# Designing a minibinder against a Comamonas DUF4279 protein

A tryptophan sits midway along a β-strand of this DUF4279 domain-containing protein from Comamonas, with a glycine-rich loop and a short helix nearby. A 74-residue minibinder was modelled against that surface. Every structure and binding outcome here was computed, and none was tested by experiment.

Target sequence: MQFDDDYPSCLETYATLRIFSEKLSAAEIAVALGLSATESFSRGDFFGSKGRIRRHSGWLLSTQGLVTSRDGRRHLAWLLDRLRNKAEGLESLRKSGADLDISCYYLSVGQGGPIMSSEQMLELGQLGLDVWWDVYFDSDI

Starting binder: MDREEFELELEVDPASVTEEVDDGVSVIAHPNGVRIRVYASKFANMRVKVEVERLPSDDPNGYRLRVKITFEKV

In silico complex, binder last:
Amino acid sequence: MQFDDDYPSCLETYATLRIFSEKLSAAEIAVALGLSATESFSRGDFFGSKGRIRRHSGWLLSTQGLVTSRDGRRHLAWLLDRLRNKAEGLESLRKSGADLDISCYYLSVGQGGPIMSSEQMLELGQLGLDVWWDVYFDSDI
Amino acid sequence: MDREEFELELEVDPASVTEEVDDGVSVIAHPNGVRIRVYASKFANMRVKVEVERLPSDDPNGYRLRVKITFEKV
């Protein structure tokens, strides 16, 4: 796949595989996938300055700070390279009640938007992963 | 089906959230941006292009939003 890393409608983008569970710890999620998260927390952990308690575990694998590109397809390719042999682990997590998706941050110039190739759509569909785009507009528009 | 389009235009109220839903697509508009969901299993083997345009509104605290999502079999 050929990418356009200077994609003109995008100022910044990154993609995150997100897994949330009320039952499993972050360590159990990592074992089920055979992958390390870029950020994680477990149910029962304290968080924030006021010592609130996490009501569910989170396991996040993000391209932020690891992949430099304005083309969201390159960020998704990075994730898919690591996920295409993990279909059984992903399904096991879903059967355990975990919520899984891919969330894409996208900072727009005010027009245009993200694209995905047909091959990436097929792979995501086969892995059972929905995609969200969180599109924000640049404050100067 | 070789090509599908989802298209909408709406006024975004600074105090509220607006959601438009079609089969396999969800658009949630709010004052700071828009959240778009696509169910990849629904549109497998189709490329996706998302076009979002922010336009000025008669309401100085709001904006108009134009969203077009194109699915195309390649």
């Amino acid at each position: 796949m050929q990418f356009d890393d200077d994609y003109p409608s995008c100022l910044e983008t990154y993609a995150t595989l997100r897994i949330f569970s009320e039952k499993l710890s972050a360590a159990e999620i990592a074992v089920a996938l055979g992958l390390s998260a870029t950020e994680s927390f477990s149910r029962g952990d304290f968080f924030g300055s006021k010592g609130r308690i996490r009501r569910h575990s989170g396991w996040l694998l993000s391209t932020q700070g690891l992949v430099t590109s304005r083309d969201g397809r390159r960020h998704l390719a990075w994730l898919l390279d690591r996920l295409r042999n993990k279909a059984e682990g992903l399904e096991s997590l879903r059967k355990s009640g975990a919520d899984l998706d891919i969330s894409c941050y996208y900072l727009s110039v005010g027009q245009g938007g993200p694209i995905m190739s047909s091959e990436q759509m097929l792979e995501l569909g086969q892995l059972g992963l929905d995609v969200w785009w969180d599109v924000y507009f640049d404050s100067d528009i | 089906m070789d090509r599908e389009e989802f298209e909408l235009e709406l006024e975004v109220d600074p105090a509220s959230v607006t959601e438009e839903v079609d089969d396999g697509v969800s658009v949630i508009a709010h004052p700071n941006g828009v959240r778009i969901r696509v169910y990849a299993s629904k549109f497998a083997n189709m490329r996706v292009k998302v076009e979002v345009e922010r336009l000025p509104s008669d309401d100085p605290n709001g904006y108009r939003l134009r969203v077009k999502i194109t699915f195309e079999k390649v």

The tryptophan is W133. The binder's fourth strand paired with the target strand carrying it, while the fifth ran along the target's G110–M116 loop. Each mutant was compared with the parent sequence, the best design up to that point. All mutations were in the binder, and residues numbered above 100 belong to the target.

## I36Y and K49P

I36, on the fourth strand, shared backbone hydrogen bonding with W133 and lay against its ring. K49, on the fifth, touched I115. Computed binding went down sharply, and no reliable complex emerged. Proline lacks an amide hydrogen and may have disrupted the strand, though tyrosine could also have crowded W133.

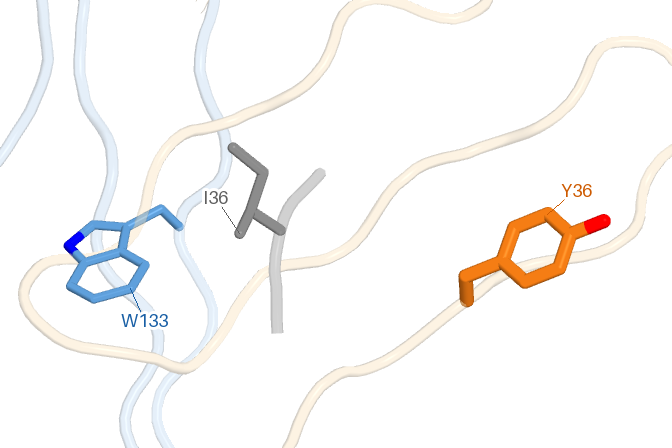
I36Y beside W133, laid onto the parent's pose, with the old side chain gray, the new one orange and target residues blue. Here and below, any dashes link polar atoms that lie close in one sampled model; some don't hold up in repeat predictions, and the text doesn't count them.

## I36L and F43Y

This mutant changed the isoleucine against W133 and loop residue F43, which only grazed M121. Computed binding went down. Both replacements kept their predecessors' contacts, so the interface offered no clear explanation. Leucine's weaker preference for strands is one possibility.

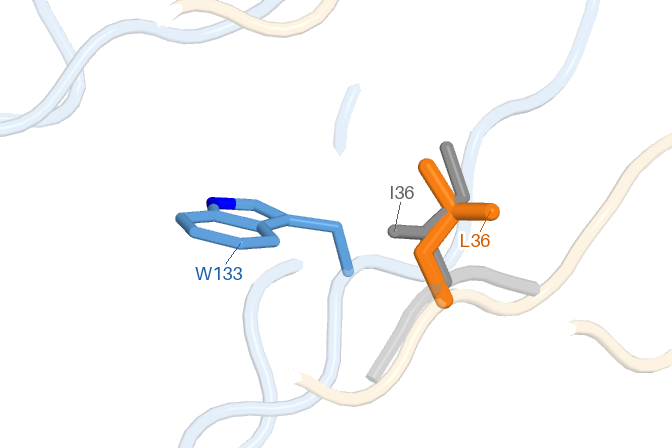
I36L next to the target's W133.

## R47E and V52T

On the fifth strand, R47 skimmed M116, S117 and S118, while V52 paired with the G112 backbone and touched F137. Computed binding went up, and this mutant became the parent sequence. E47 now rested on I115. T52 kept valine's contacts and added a hydrogen bond to the G112 backbone. Threonine offers a hydroxyl on a valine-like shape, which plausibly suits an exposed glycine loop, but either mutation could have supplied the gain.

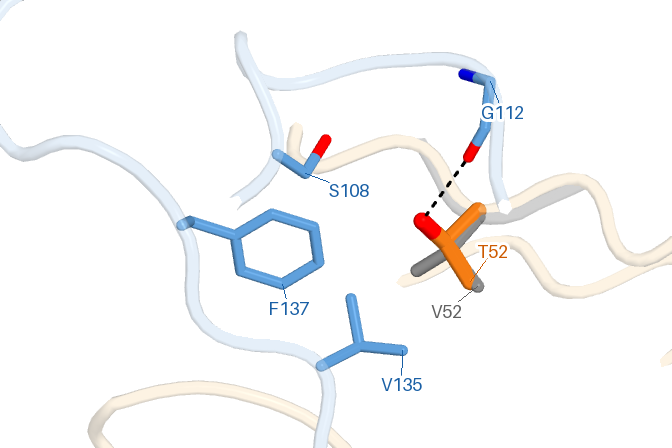
V52T among the target's S108, G112, V135 and F137.

## V34M and I36V

V34 and I36 paired with V135 and W133, respectively, through the backbone and also touched their side chains. Computed binding went far down, leaving no trustworthy pose. Lengthening one side chain while shortening its neighbor may have spoiled a close fit.

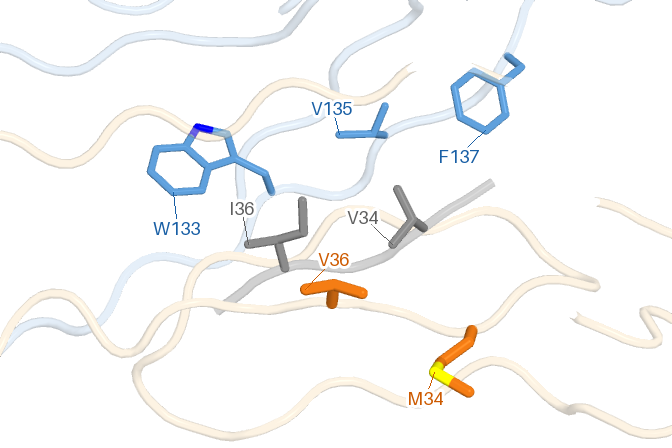
V34M and I36V overlaid on the parent's pose, near W133, V135 and F137.

## V34A and N45D

V34 lay against V135, and loop residue N45 brushed S118, M121 and L122 on the target helix. The pair sent computed binding steeply down, and the binder could not be placed with confidence. Alanine would cover less of V135, and aspartate would bring charge near a greasy surface.

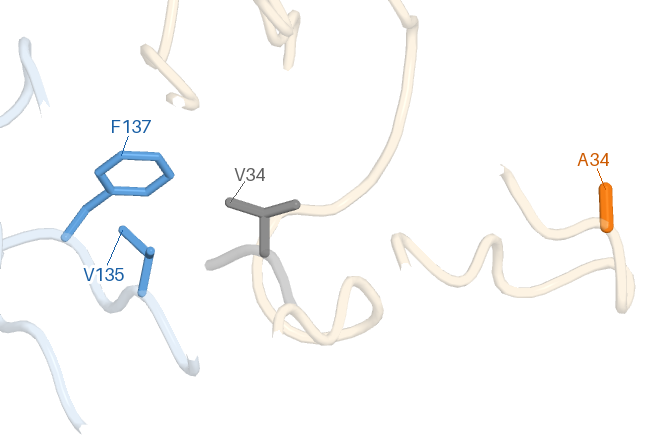
V34A in the parent's pose, with V135 and F137.

## R37L and V38L

R37 formed a salt bridge with D130 and leaned on W132. V38 paired with V131 and touched W133. Computed binding went down heavily, with no dependable structure of the complex. Leucine cannot supply the salt bridge, and the extra bulk at 38 may have fitted poorly.

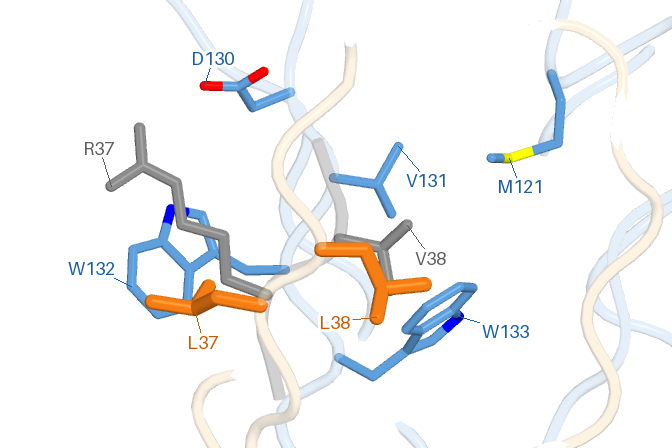
V38L and R37L superimposed on the parent's pose, near M121, D130, V131, W132 and W133.

## A40D and V50A

Loop residue A40 sat on M121 and L124. V50 hydrogen-bonded to the G113 and P114 backbone and nestled against P114 and W133. Computed binding went down by a wide margin, and the pose became uncertain. Both mutations probably weakened hydrophobic packing, one by adding charge and the other by removing carbon.

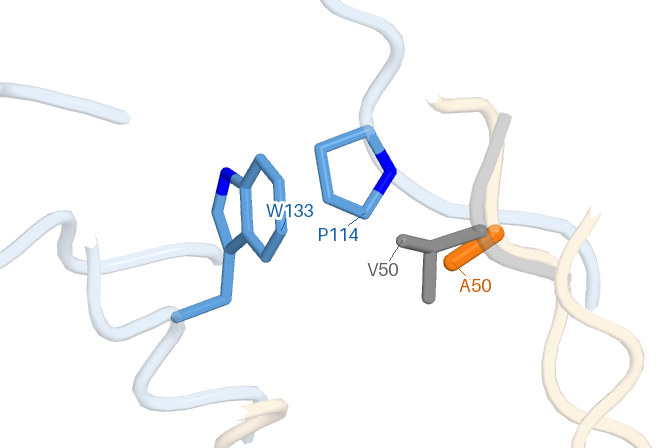
V50A laid onto the parent's pose, beside P114 and W133.

## R37S and E51R

R37 engaged D130 and W132, whereas E51, on the fifth strand, scarcely reached G112 and G113. Here computed binding went down. S37 lost the salt bridge and only grazed V131 and W132, and the binder's R35 lost its packing against D134. R51 met G112 and the A40 backbone gained a hydrogen bond to D130, apparently too little to compensate.

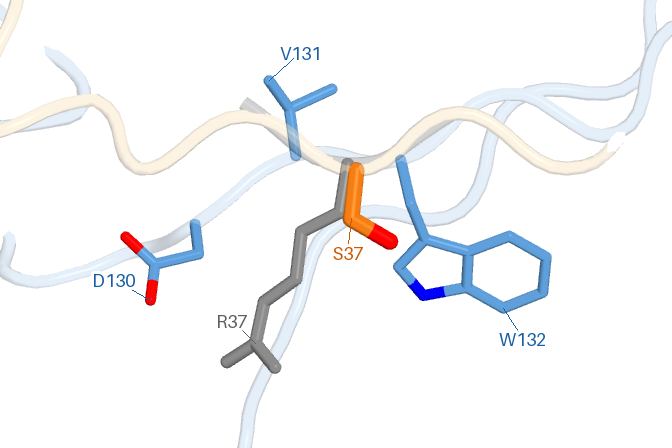
R37S with the target's D130, V131 and W132.

## R37I and R54Y

The arginine bridging to D130 was replaced along with R54, which paired with the G110 backbone and touched F137 and I141. Computed binding went a long way down. I37 still met W132 but made no salt bridge, Y54 kept G110 and F137 but lost I141, and R35 no longer packed against D134. Losing the polar link to D130 likely contributed.

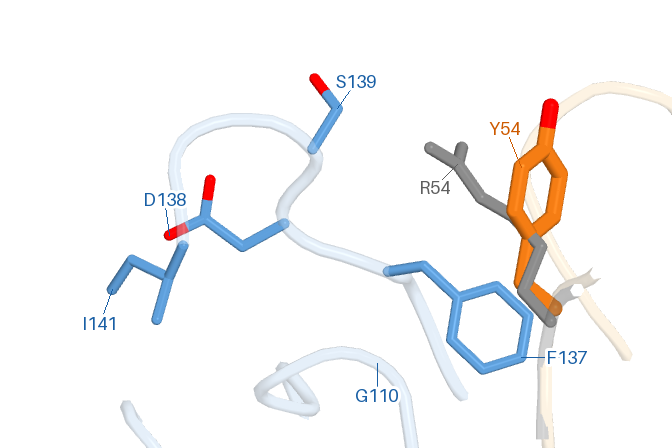
R54Y near G110, F137, D138, S139 and I141.

## A44F and E47I

A44, in the loop facing the target helix, touched L122, and E47 rested on I115. Computed binding went down drastically, and no convincing pose remained. A phenyl ring may have been too large beside L122, although the role of I47 could not be separated.

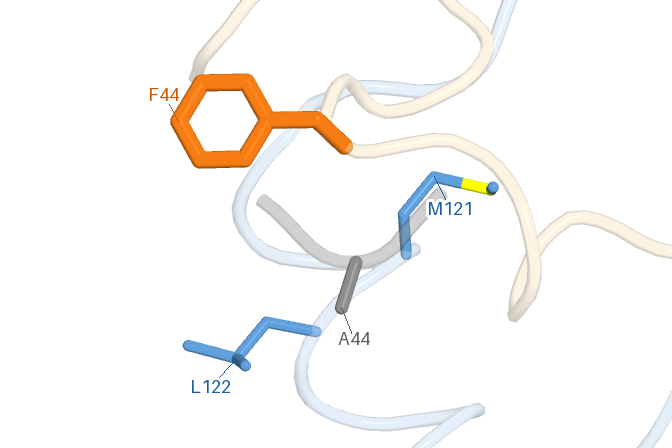
A44F overlaid on the parent's pose, next to M121 and L122.

## N32F and E47M

Loop residue N32 lay against Y136 and hydrogen-bonded to the F137 backbone, while E47 contacted I115. With these two mutations, computed binding went far down and the docking was unreliable. Asparagine often stabilizes turns, so phenylalanine may have distorted the approach to the fourth strand.

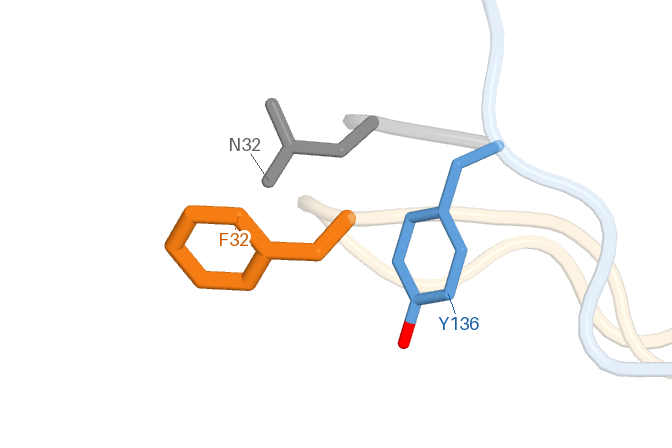
N32F in the parent's pose, beside Y136.

## A44T and L65Y

A44 contacted L122, and L65, on the sixth strand, contacted F137. Computed binding went down severely, without a credible complex. Both replacements were larger and more polar, and either might have crowded its hydrophobic partner.

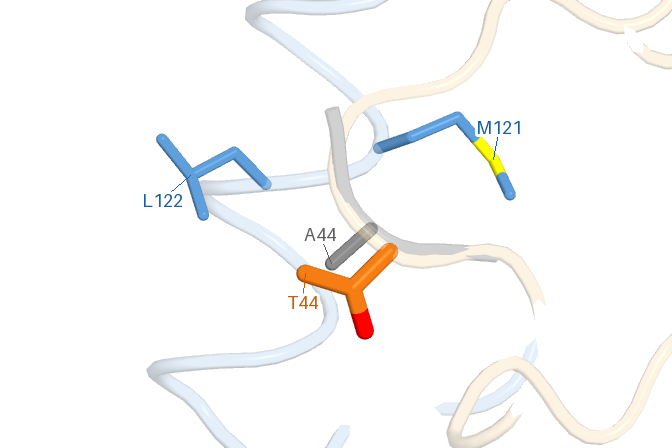
A44T superimposed on the parent's pose, near M121 and L122.

## R35K and M46A

R35, on the fourth strand, touched W132 and formed a salt bridge with D134, close to the like-charged R18 of the target. Loop residue M46 skimmed M116, S117, S118 and M121. Computed binding went down sharply. K35 still touched W132 and D134 but lost the salt bridge. A46 made the same glancing contacts, and the binder's V74 reached S118. Arginine's longer reach probably mattered, though M46 may also have supported the binder's own fold.

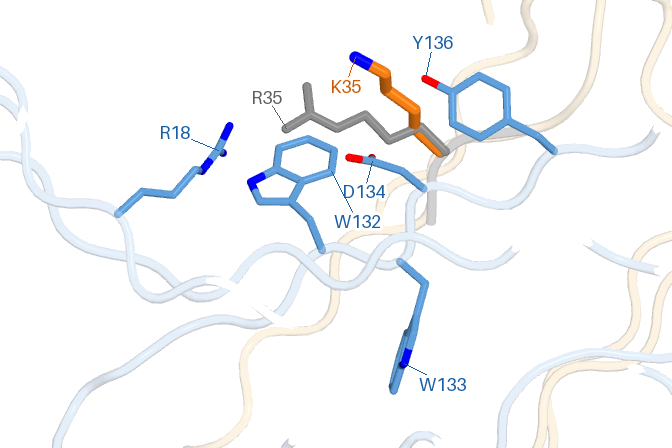
R35K among the target's R18, W132, W133, D134 and Y136.

## I28Y and R37H

I28, on the third strand, and R37 both leaned on W132, with R37 also bridging to D130. Computed binding held about level, and the parent sequence was retained. Y28 and H37 both contacted W132, and H37 touched and hydrogen-bonded to D130, while R54 slipped off F137. The hydrogen bond may have stood in for the salt bridge.

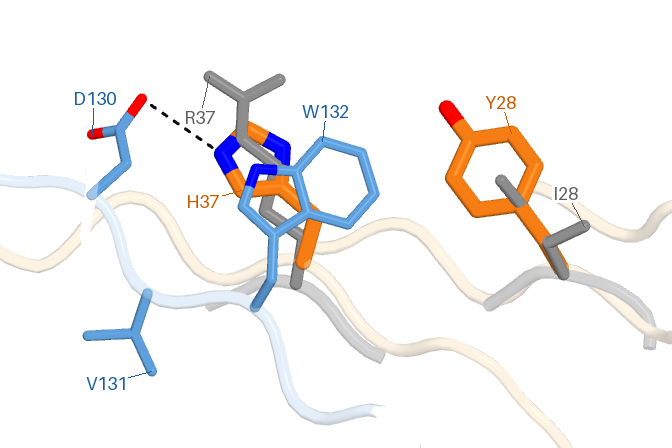
R37H and I28Y with D130, V131 and W132.

## V38S and V48F

V38 paired with V131 and touched W133. V48, on the fifth strand, paired with M116 and touched M121. Computed binding went down steeply, and no pose could be trusted. Serine would leave a polar gap in this hydrophobic cluster, and phenylalanine might overfill it.

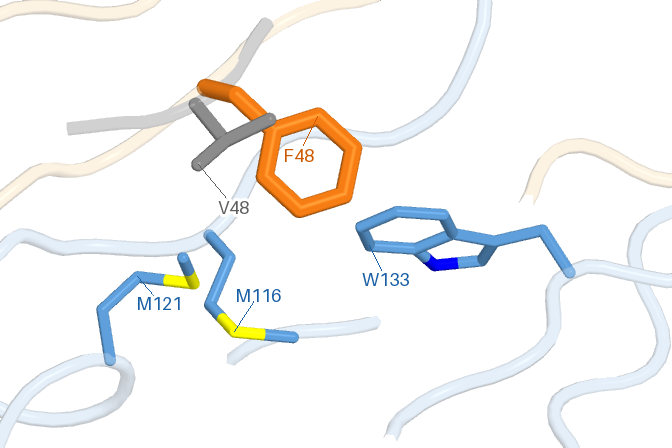
V48F laid onto the parent's pose, near M116, M121 and W133.

## E47D and V50R

E47 lay on I115, and V50 sat against P114 and W133. Once more computed binding went far down, with the binder's placement unresolved. A long, charged arginine in that nonpolar spot seems the likelier cause, but the shorter aspartate was not tested alone.

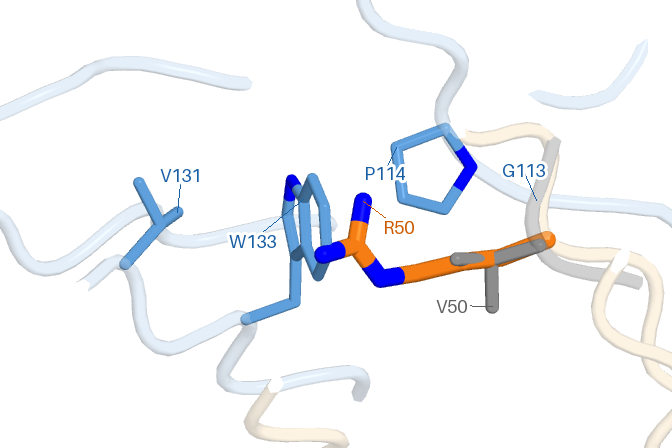
V50R in the parent's pose, among G113, P114, V131 and W133.

## A40P and N45G

In the loop facing the helix, A40 touched M121 and L124, and N45 brushed S118, M121 and L122. Computed binding went up, making this mutant the new parent sequence. P40 kept alanine's partners and added D130 and V131, while the binder's S41 reached G125. G45 remained at the fringe. Proline may have filled the space and stiffened the loop, and glycine may have eased its turn, but their shares are unknown.

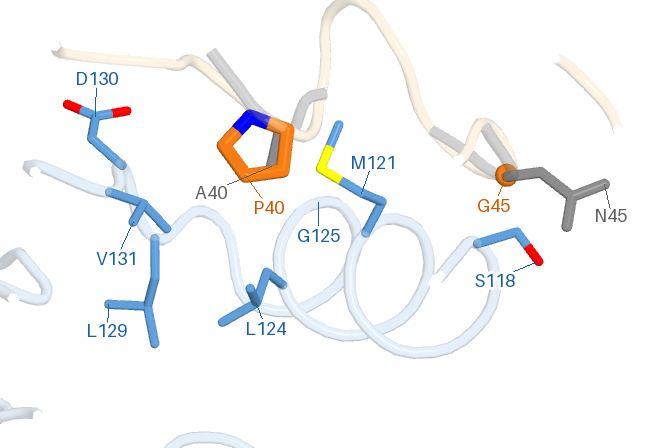
A40P and N45G near S118, M121, L124, G125, L129, D130 and V131.

## E47K and R54A

E47 now touched I115 and S117, and R54 paired with G110 and lay on F137. Computed binding went down. K47 left I115 for S117 and S118, and A54 merely grazed G110. The binder's F43 gained M121 and V48 gained W133, but these additions apparently did not offset the losses at both ends of the fifth strand.

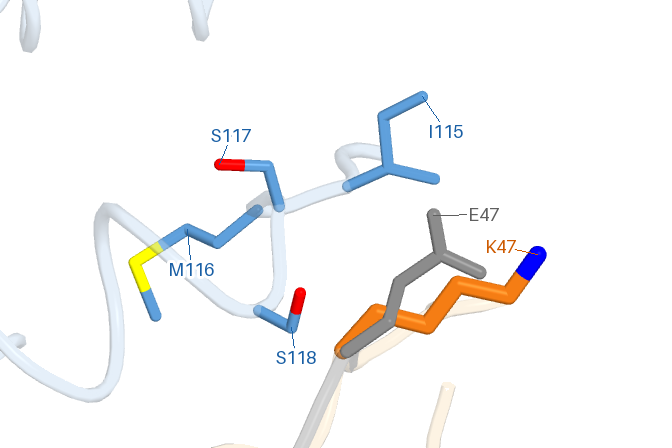
E47K beside I115, M116, S117 and S118.

## The resulting design

The best design carried A40P, N45G, R47E and V52T. Its computed binding was far above that of the start, and its interface was predicted with confidence.

Final binder: MDREEFELELEVDPASVTEEVDDGVSVIAHPNGVRIRVYPSKFAGMEVKVETERLPSDDPNGYRLRVKITFEKV

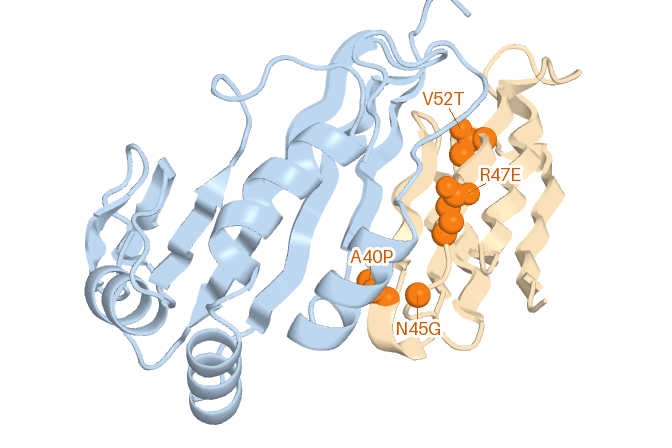
The final complex, with the target pale blue, the binder pale orange and side chains differing from the start as orange spheres.

## What the predictions favor

Because mutations came in pairs, preferences at single positions remain inferences. The predictions favored two strands making backbone hydrogen bonds to the target, one along V131–V135 and the other along G110–M116. Their hydrophobic side chains did best as valine at 34, 38, 48 and 50 and isoleucine at 36, covering V135, W133, M121 and P114.

On the W132 face, the models preferred arginine at 35 for D134, and a long or ring-shaped polar partner for D130 at 37, either arginine or possibly histidine. Along the glycine-rich loop they favored glutamate at 47 and threonine at 52, with R54 and L65 against F137. Beside the helix, compact residues fared best: proline at 40, alanine at 44 and glycine at 45.

The changes to avoid, by these predictions, are resizing the hydrophobic strand residues, putting charge against nonpolar patches or proline in a paired strand, and giving up the polar links to D130 and D134.